Client: The target is a GIY-YIG domain-containing protein from Pseudomonadota.

Target sequence: MTTASTEQPWFVYLLLCRSGRIYTGVTPGLDHRMKAHKTGRGALFTKMDPPVRLLAAKPFASKGEALQIERQVKGVGAQHKLTLARIWSEQHPVDQATQDRLALA

Starting minibinder: MSPRAFAKLVLATRPHEDQAALRAVRRALRDPDVSPRFRRHLRTIRALLRRRMVRRARAAGISPAEALQ

Backbone model:
């Protein structure tokens, strides 16, 4: 017997960084990834330009789908990313506990 | 990226998320700080969302007017 509805989602997320630039990433675990970004272990981009706020995170059914979306989002300009963040955060509000992981930088 | 290509990225969503997306787009269109260029993008997204929601409502036998509330 299988429980097909319990698959782990993969999130595509948007981080506002100190310079005003927006970092796009993908992860199966938002809390763990936000801690890594806070401590400079998340990515070279966010080590060089520390994150200040998680703007949005949207779950996708599979890693492959999330990676495809991440690739497209990385290719758009900042105004498009901000618009996407506005839409995604209405669909999937950012959990305050997850947001707090960045705020303790 | 064109307004239509960006709208397709936005619309890479599941159907039950369309109401929340439409709410967010409507709210953004009321924001005076949104540039004229991005208002055009938002109107394109709104139009495509409404069309997809109407098409889905008709297929399910639901009134389009109720689906767009």
């Amino acid at each position: 017997m299988t429980t097909a509805s319990t698959e782990q989602p993969w999130f595509v997320y948007l981080l506002l960084c100190r310079s005003g630039r927006i970092y796009t990433g993908v992860t199966p675990g938002l809390d763990h990834r936000m801690k890594a970004h806070k401590t400079g272990r998340g990515a070279l981009f966010t080590k060089m330009d520390p994150p200040v706020r998680l703007l949005a995170a949207k779950p996708f059914a599979s890693k492959g789908e999330a990676l495809q979306i991440e690739r497209q989002v990385k290719g758009v300009g900042a105004q498009h990313k901000l618009t996407l963040a506005r839409i995604w955060s209405e669909q999937h509000p950012v959990d305050q506990a997850t947001q707090d992981r960045l705020a303790l930088a | 990226m064109s307004p239509r290509a960006f709208a397709k990225l936005v619309l890479a969503t599941r159907p039950h998320e369309d109401q929340a997306a439409l709410r967010a787009v409507r709210r953004a269109l009321r924001d005076p700080d949104v540039s004229p260029r991005f208002r055009r993008h938002l109107r394109t997204i709104r139009a495509l969302l409404r069309r997809r929601m109407v098409r889905r409502a008709r297929a399910a036998g639901i009134s389009p007017a109720e689906a767009l509330q």

Consultant: Every structure and effect described here comes from a computer prediction of the interface, not from measurement.

Client: Does the binder gain or lose affinity with p.Phe6Val/p.Thr13Ile?

Consultant: It is predicted to lose affinity. Binder Phe6 rests against target His80, Thr83 and Leu84, while Thr13 only grazes the target. Valine may be too short to fill that patch, but the variant cannot be placed reliably, and either mutation could be responsible.

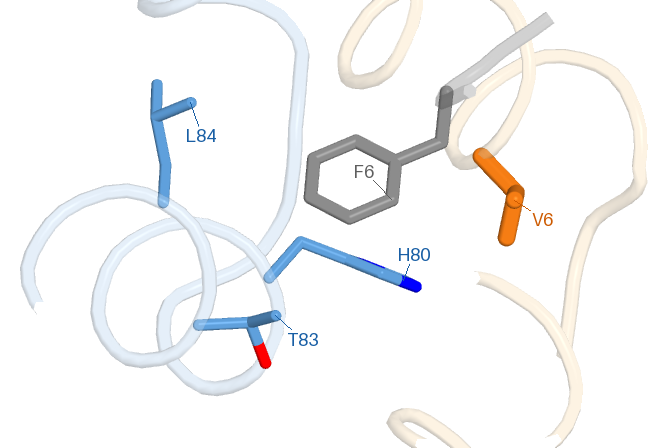
Binder p.Phe6Val beside target His80, Thr83 and Leu84, with the old side chain gray, the new one orange and target residues blue. Only one of the repeated predictions is pictured each time, with dashes for its possible hydrogen bonds; the text counts only contacts that most of the models share.

Client: Is p.Arg23Gln/p.Phe38Leu an improvement over the starting design?

Consultant: No, it is predicted to be on par, so neither mutation is kept. Binder position 23 gives up its salt bridge to target Glu90. Leucine at 38 retains phenylalanine's contacts with target Gln79 and His80 and adds Thr83. A loss and a gain may be cancelling.

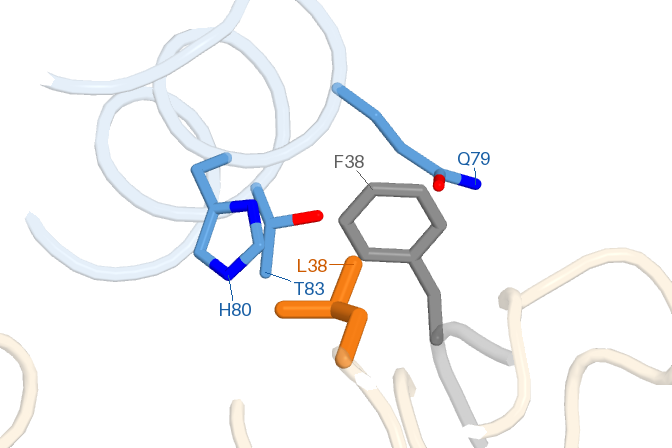
Binder p.Phe38Leu with target Gln79, His80 and Thr83.

Client: Would p.Ala21Leu make a stronger or weaker binder?

Consultant: Weaker, by prediction. Ala21, in the binder's second helix, just brushes target Ile87 and Gln91. Leucine might crowd that spot, though there is no dependable structure to confirm it.

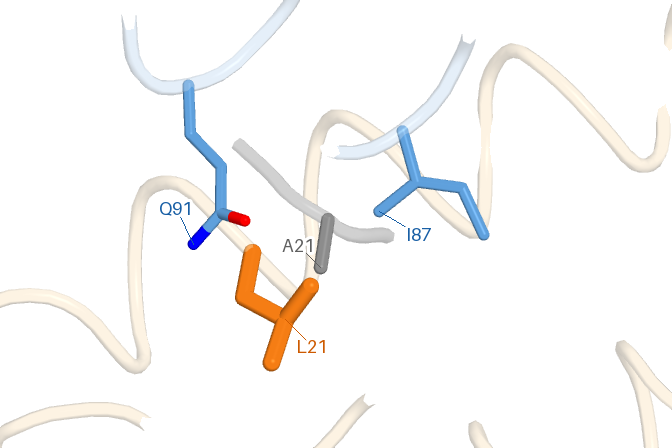
Binder p.Ala21Leu near target Ile87 and Gln91.

Client: What is the expected outcome of p.Ala24Glu?

Consultant: Probably diminished binding. Binder Ala24 sits against target Ile87 and Glu90. The variant's placement is uncertain, but a negative charge would plausibly be unwelcome beside a hydrophobic side chain and another acid.

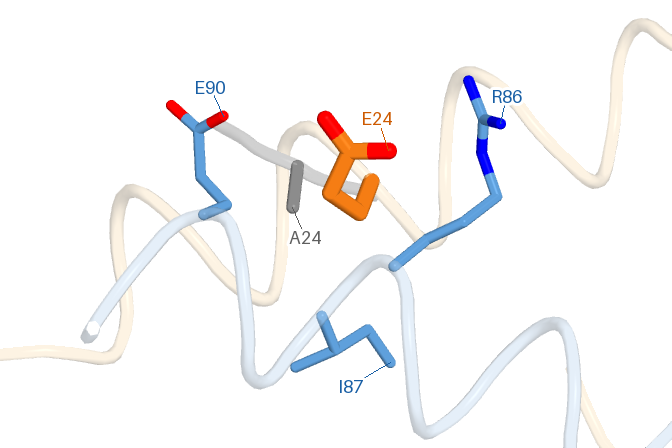
Binder p.Ala24Glu with target Arg86, Ile87 and Glu90.

Client: Tell me whether p.Glu17Thr/p.Phe38Tyr affects binding.

Consultant: It seems to: predicted binding weakens. Glu17, in a binder loop, forms a salt bridge with target Lys58 and hydrogen bonds with Gln91 and His92. Threonine lacks its charge and reach, while tyrosine adds a hydroxyl where binder Phe38 meets target Gln79 and His80. No clear arrangement emerges, and the two effects cannot be separated.

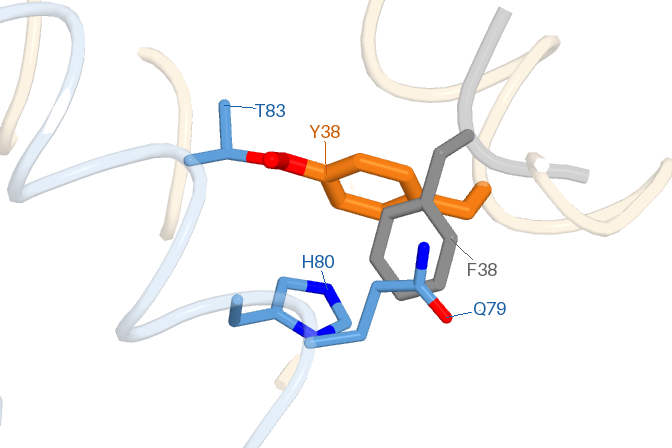
Binder p.Phe38Tyr beside target Gln79, His80 and Thr83.

Client: Does p.Phe6Leu/p.Arg14Ala show enhanced affinity?

Consultant: No, computed affinity is diminished. Binder Arg14 has no lasting target contact, so suspicion falls on losing the Phe6 ring from target His80, Thr83 and Leu84. That is tentative, since the mutations come together and the complex is poorly defined.

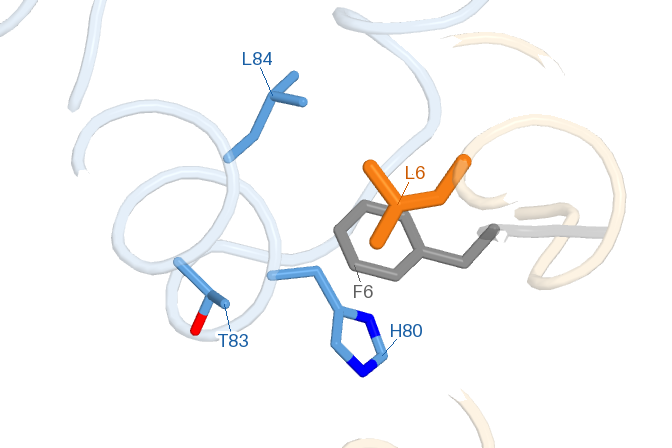
Binder p.Phe6Leu with target His80, Thr83 and Leu84.

Client: Does p.His41Asn gain or lose affinity?

Consultant: It loses predicted affinity. His41, in the binder's third helix, leans on target His80 and hydrogen-bonds to it. Asparagine can also hydrogen-bond, but may lack the reach and ring surface needed here. Its own contacts are uncertain.

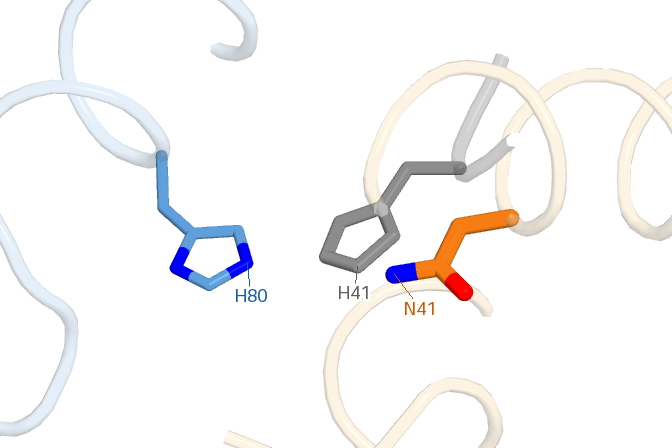
Binder p.His41Asn next to target His80.

Client: Is p.Glu17Pro an improvement?

Consultant: No, it is a large predicted setback, and the starting design remains the current lead. Proline cannot pair with target Lys58, and its rigidity may disturb the loop's backbone hydrogen bond to target Gln91. Without a trustworthy placement, that is inference.

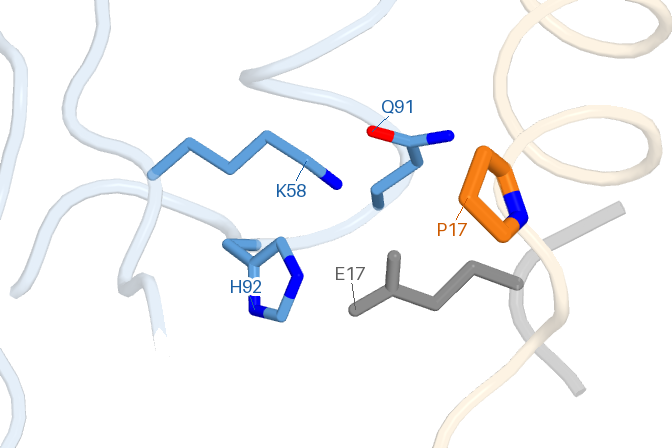
Binder p.Glu17Pro, laid onto the earlier design's pose, with target Lys58, Gln91 and His92.

Client: Would you call the p.Thr13Ser/p.Ala28Leu variant stronger or weaker?

Consultant: Much stronger in the prediction, and it becomes the current lead. Binder Ala28 hardly reaches target Arg86, whereas leucine lies against it. Serine at 13, like threonine, only skims target Lys58 and Gln91. The added packing suggests leucine matters more, although this step does not isolate it.

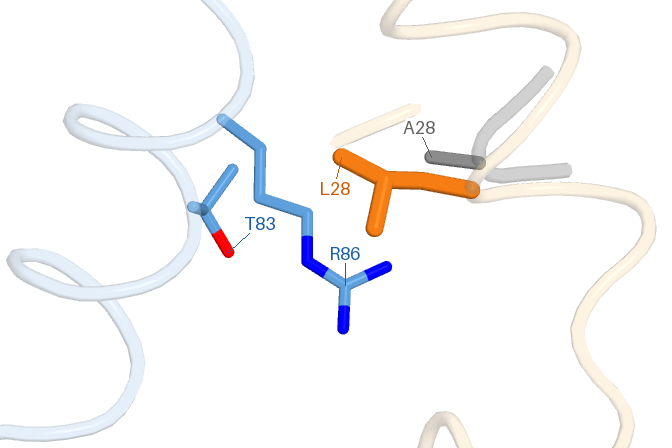
Binder p.Ala28Leu beside target Thr83 and Arg86.

Client: What should I expect from p.Phe38Leu alone on the current lead?

Consultant: Probably improved binding, so it is carried forward. Leucine keeps contact with target His80 and Thr83 but leaves Gln79. Elsewhere, binder Ala12 gains a backbone hydrogen bond to target Lys58, and binder Leu28 reaches target Ile87. The smaller side chain may let the helices settle better. Its earlier neutral showing came in a different background and alongside p.Arg23Gln.

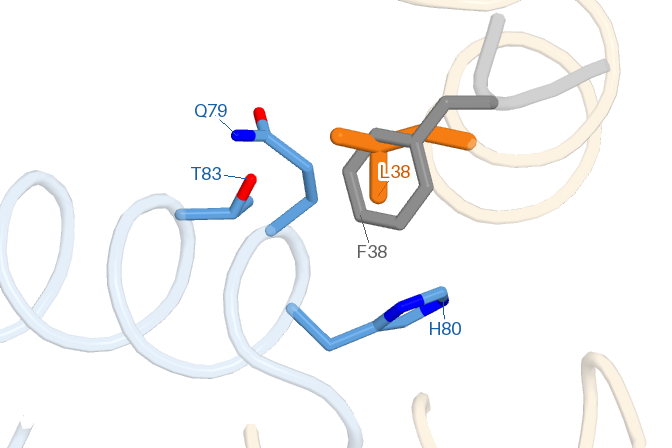
Binder p.Phe38Leu near target Gln79, His80 and Thr83.

Client: Does p.Ala24Ile/p.Asp31Asn affect binding?

Consultant: Apparently: modelled binding weakens sharply, with no settled arrangement. Asparagine removes the charge behind binder Asp31's salt bridge to target Arg86, and isoleucine may be too bulky where binder Ala24 meets target Ile87 and Glu90. Either could explain the drop.

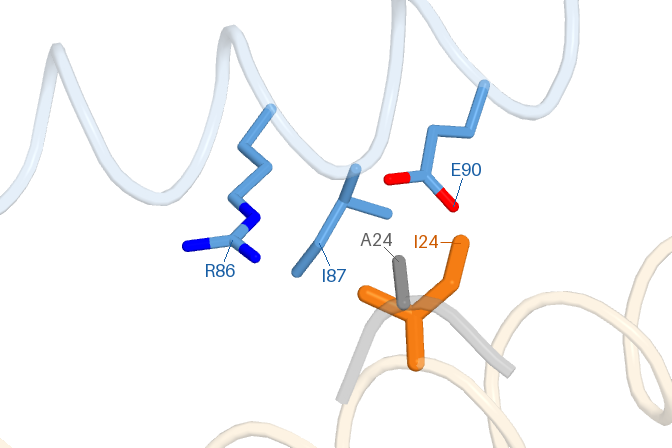
Binder p.Ala24Ile with target Arg86, Ile87 and Glu90.

Client: Is affinity enhanced by p.Leu28Tyr?

Consultant: No, it is predicted to be greatly diminished. Binder Leu28 nestles against target Arg86 and Ile87. Tyrosine's position is unresolved, but its larger, rigid ring and polar tip may not fit a space that accommodates leucine.

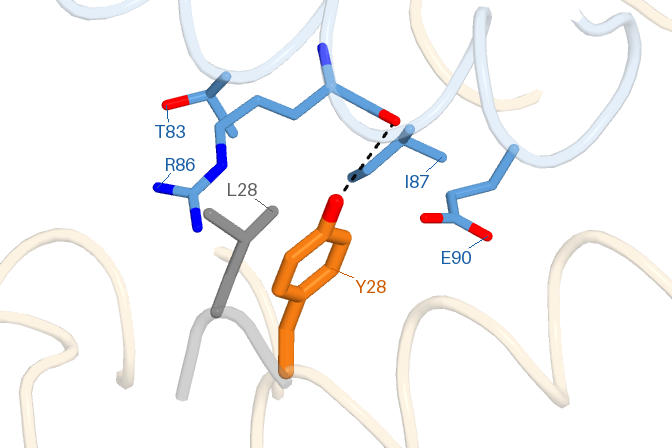
Binder p.Leu28Tyr among target Thr83, Arg86, Ile87 and Glu90.

Client: Explain whether p.Arg14Phe/p.Ala24Val gains or loses affinity.

Consultant: It gains a great deal of predicted affinity and becomes the current lead. Binder Arg14 merely grazes target Ala61, whereas phenylalanine lies against target Lys58, Ile87, Trp88 and Gln91, plausibly burying hydrophobic surface. Valine at 24 keeps alanine's contacts with target Ile87 and Glu90 and adds Gln91.

The binder also shifts: its Met1 reaches target His80 and its Ser13 meets target Ile69, while backbone hydrogen bonds to target Lys58 and Gln91 disappear. The gain belongs to the two mutations together.

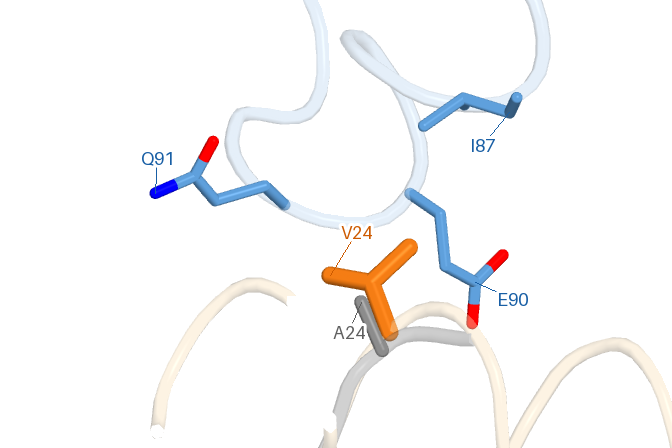
Binder p.Ala24Val, with the old binder laid onto the new pose, beside target Ile87, Glu90 and Gln91.

Client: Does p.Phe6Met/p.Phe14Gln improve on the current lead?

Consultant: No, the prediction is worse. Methionine at 6 still covers target His80, Thr83 and Leu84, but glutamine at 14 holds none of the ring's contacts. The binder moves, and its Ser13 trades a hydrogen bond with target Trp88 for bonds to Lys58 and Gln91, apparently without making up for the lost packing.

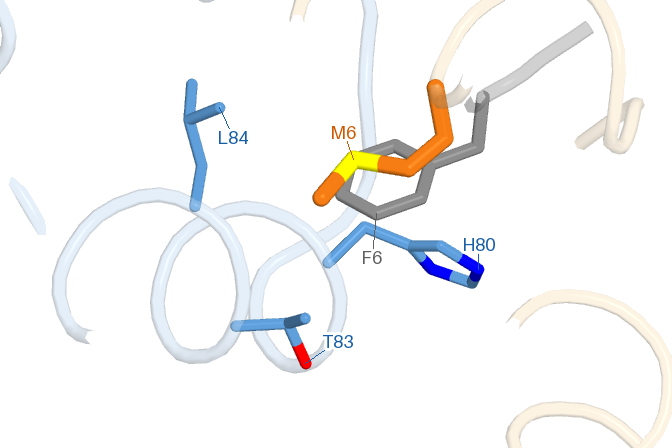
Binder p.Phe6Met with target His80, Thr83 and Leu84.

Client: Would p.Phe6Met/p.Arg37Glu be stronger or weaker?

Consultant: Neither; predicted binding is comparable, and the current lead stays. Methionine preserves the contacts at binder position 6, and position 37 scarcely meets target Gln79 with either charge. Because methionine seems tolerated, the previous step's loss probably comes from removing binder Phe14.

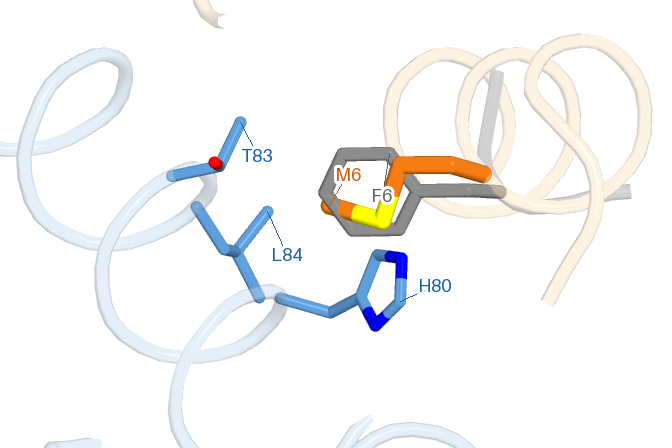
Binder p.Phe6Met beside target His80, Thr83 and Leu84.

Client: What is the expected outcome of p.Ser13Thr/p.His41Ile?

Consultant: Probably unchanged binding, so neither is kept. Threonine, like serine, touches target Ile69 and Trp88 and hydrogen-bonds to the latter. Isoleucine loosens binder position 41's contact with target Thr83. In the current lead, binder His41 no longer hydrogen-bonds to target His80, which may explain why replacing it costs less than before.

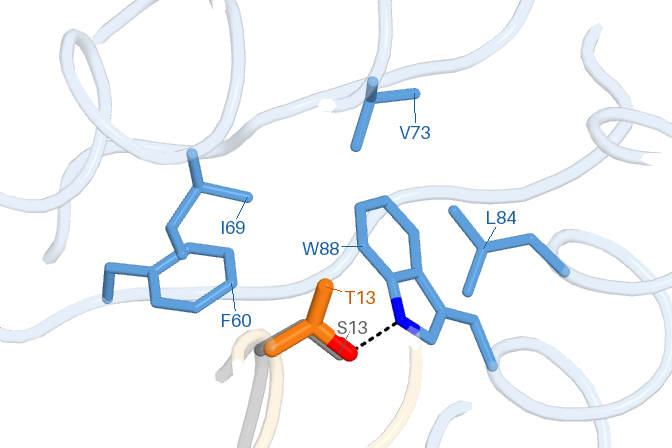
Binder p.Ser13Thr among target Phe60, Ile69, Val73, Leu84 and Trp88.

Client: Tell me whether p.Ala20Asn affects binding.

Consultant: It doesn't appear to in the prediction, and it is not adopted. Both side chains only brush target Gln91, leaving little to gain or lose.

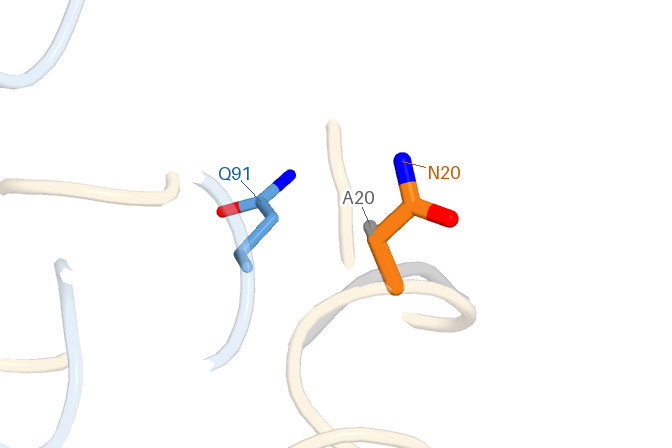
Binder p.Ala20Asn near target Gln91.

Client: Which design is best overall?

Consultant: The one carrying p.Thr13Ser/p.Arg14Phe/p.Ala24Val/p.Ala28Leu/p.Phe38Leu. It is predicted to bind far better than the start, with a confidently modelled interface.

Final sequence: MSPRAFAKLVLASFPHEDQAALRVVRRLLRDPDVSPRLRRHLRTIRALLRRRMVRRARAAGISPAEALQ

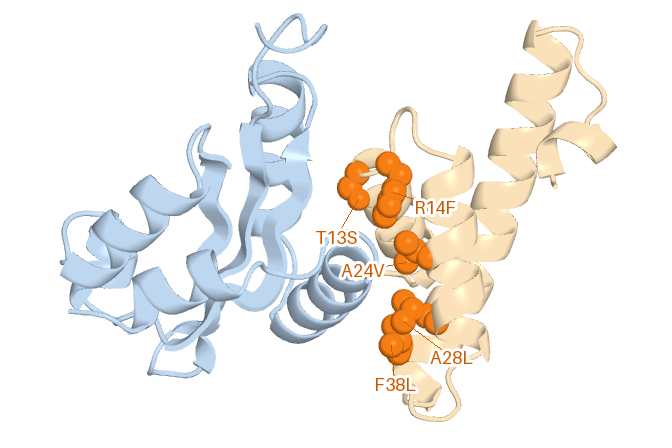
The final complex, with the target pale blue, the binder pale orange and side chains that differ from the start as orange spheres.

Client: What does this target want from a binder?

Consultant: The predictions favor hydrophobic coverage of the target helix that carries His80, Thr83, Leu84, Ile87 and Trp88. On the binder, that means phenylalanine or methionine at 6, phenylalanine at 14, a compact valine at 24 and leucine at 28. Leucine is also favored at 38, although it is not among the final design's main contacts.

Around that core, they favor a small hydroxyl side chain at binder position 13 for target Trp88, plus complementary charges: binder Glu17, Arg27 and Asp31 pair with target Lys58, Glu90 and Arg86, respectively. Binder positions 20 and 37 seem more forgiving.

They disfavor proline at binder position 17, leucine at 21, glutamate at 24, tyrosine at 28 and, in the starting design, asparagine at 41. With less certainty, because these mutations come in pairs, they also argue against valine or leucine at 6, glutamine at 14, isoleucine at 24 and removing the negative charge at 17 or 31.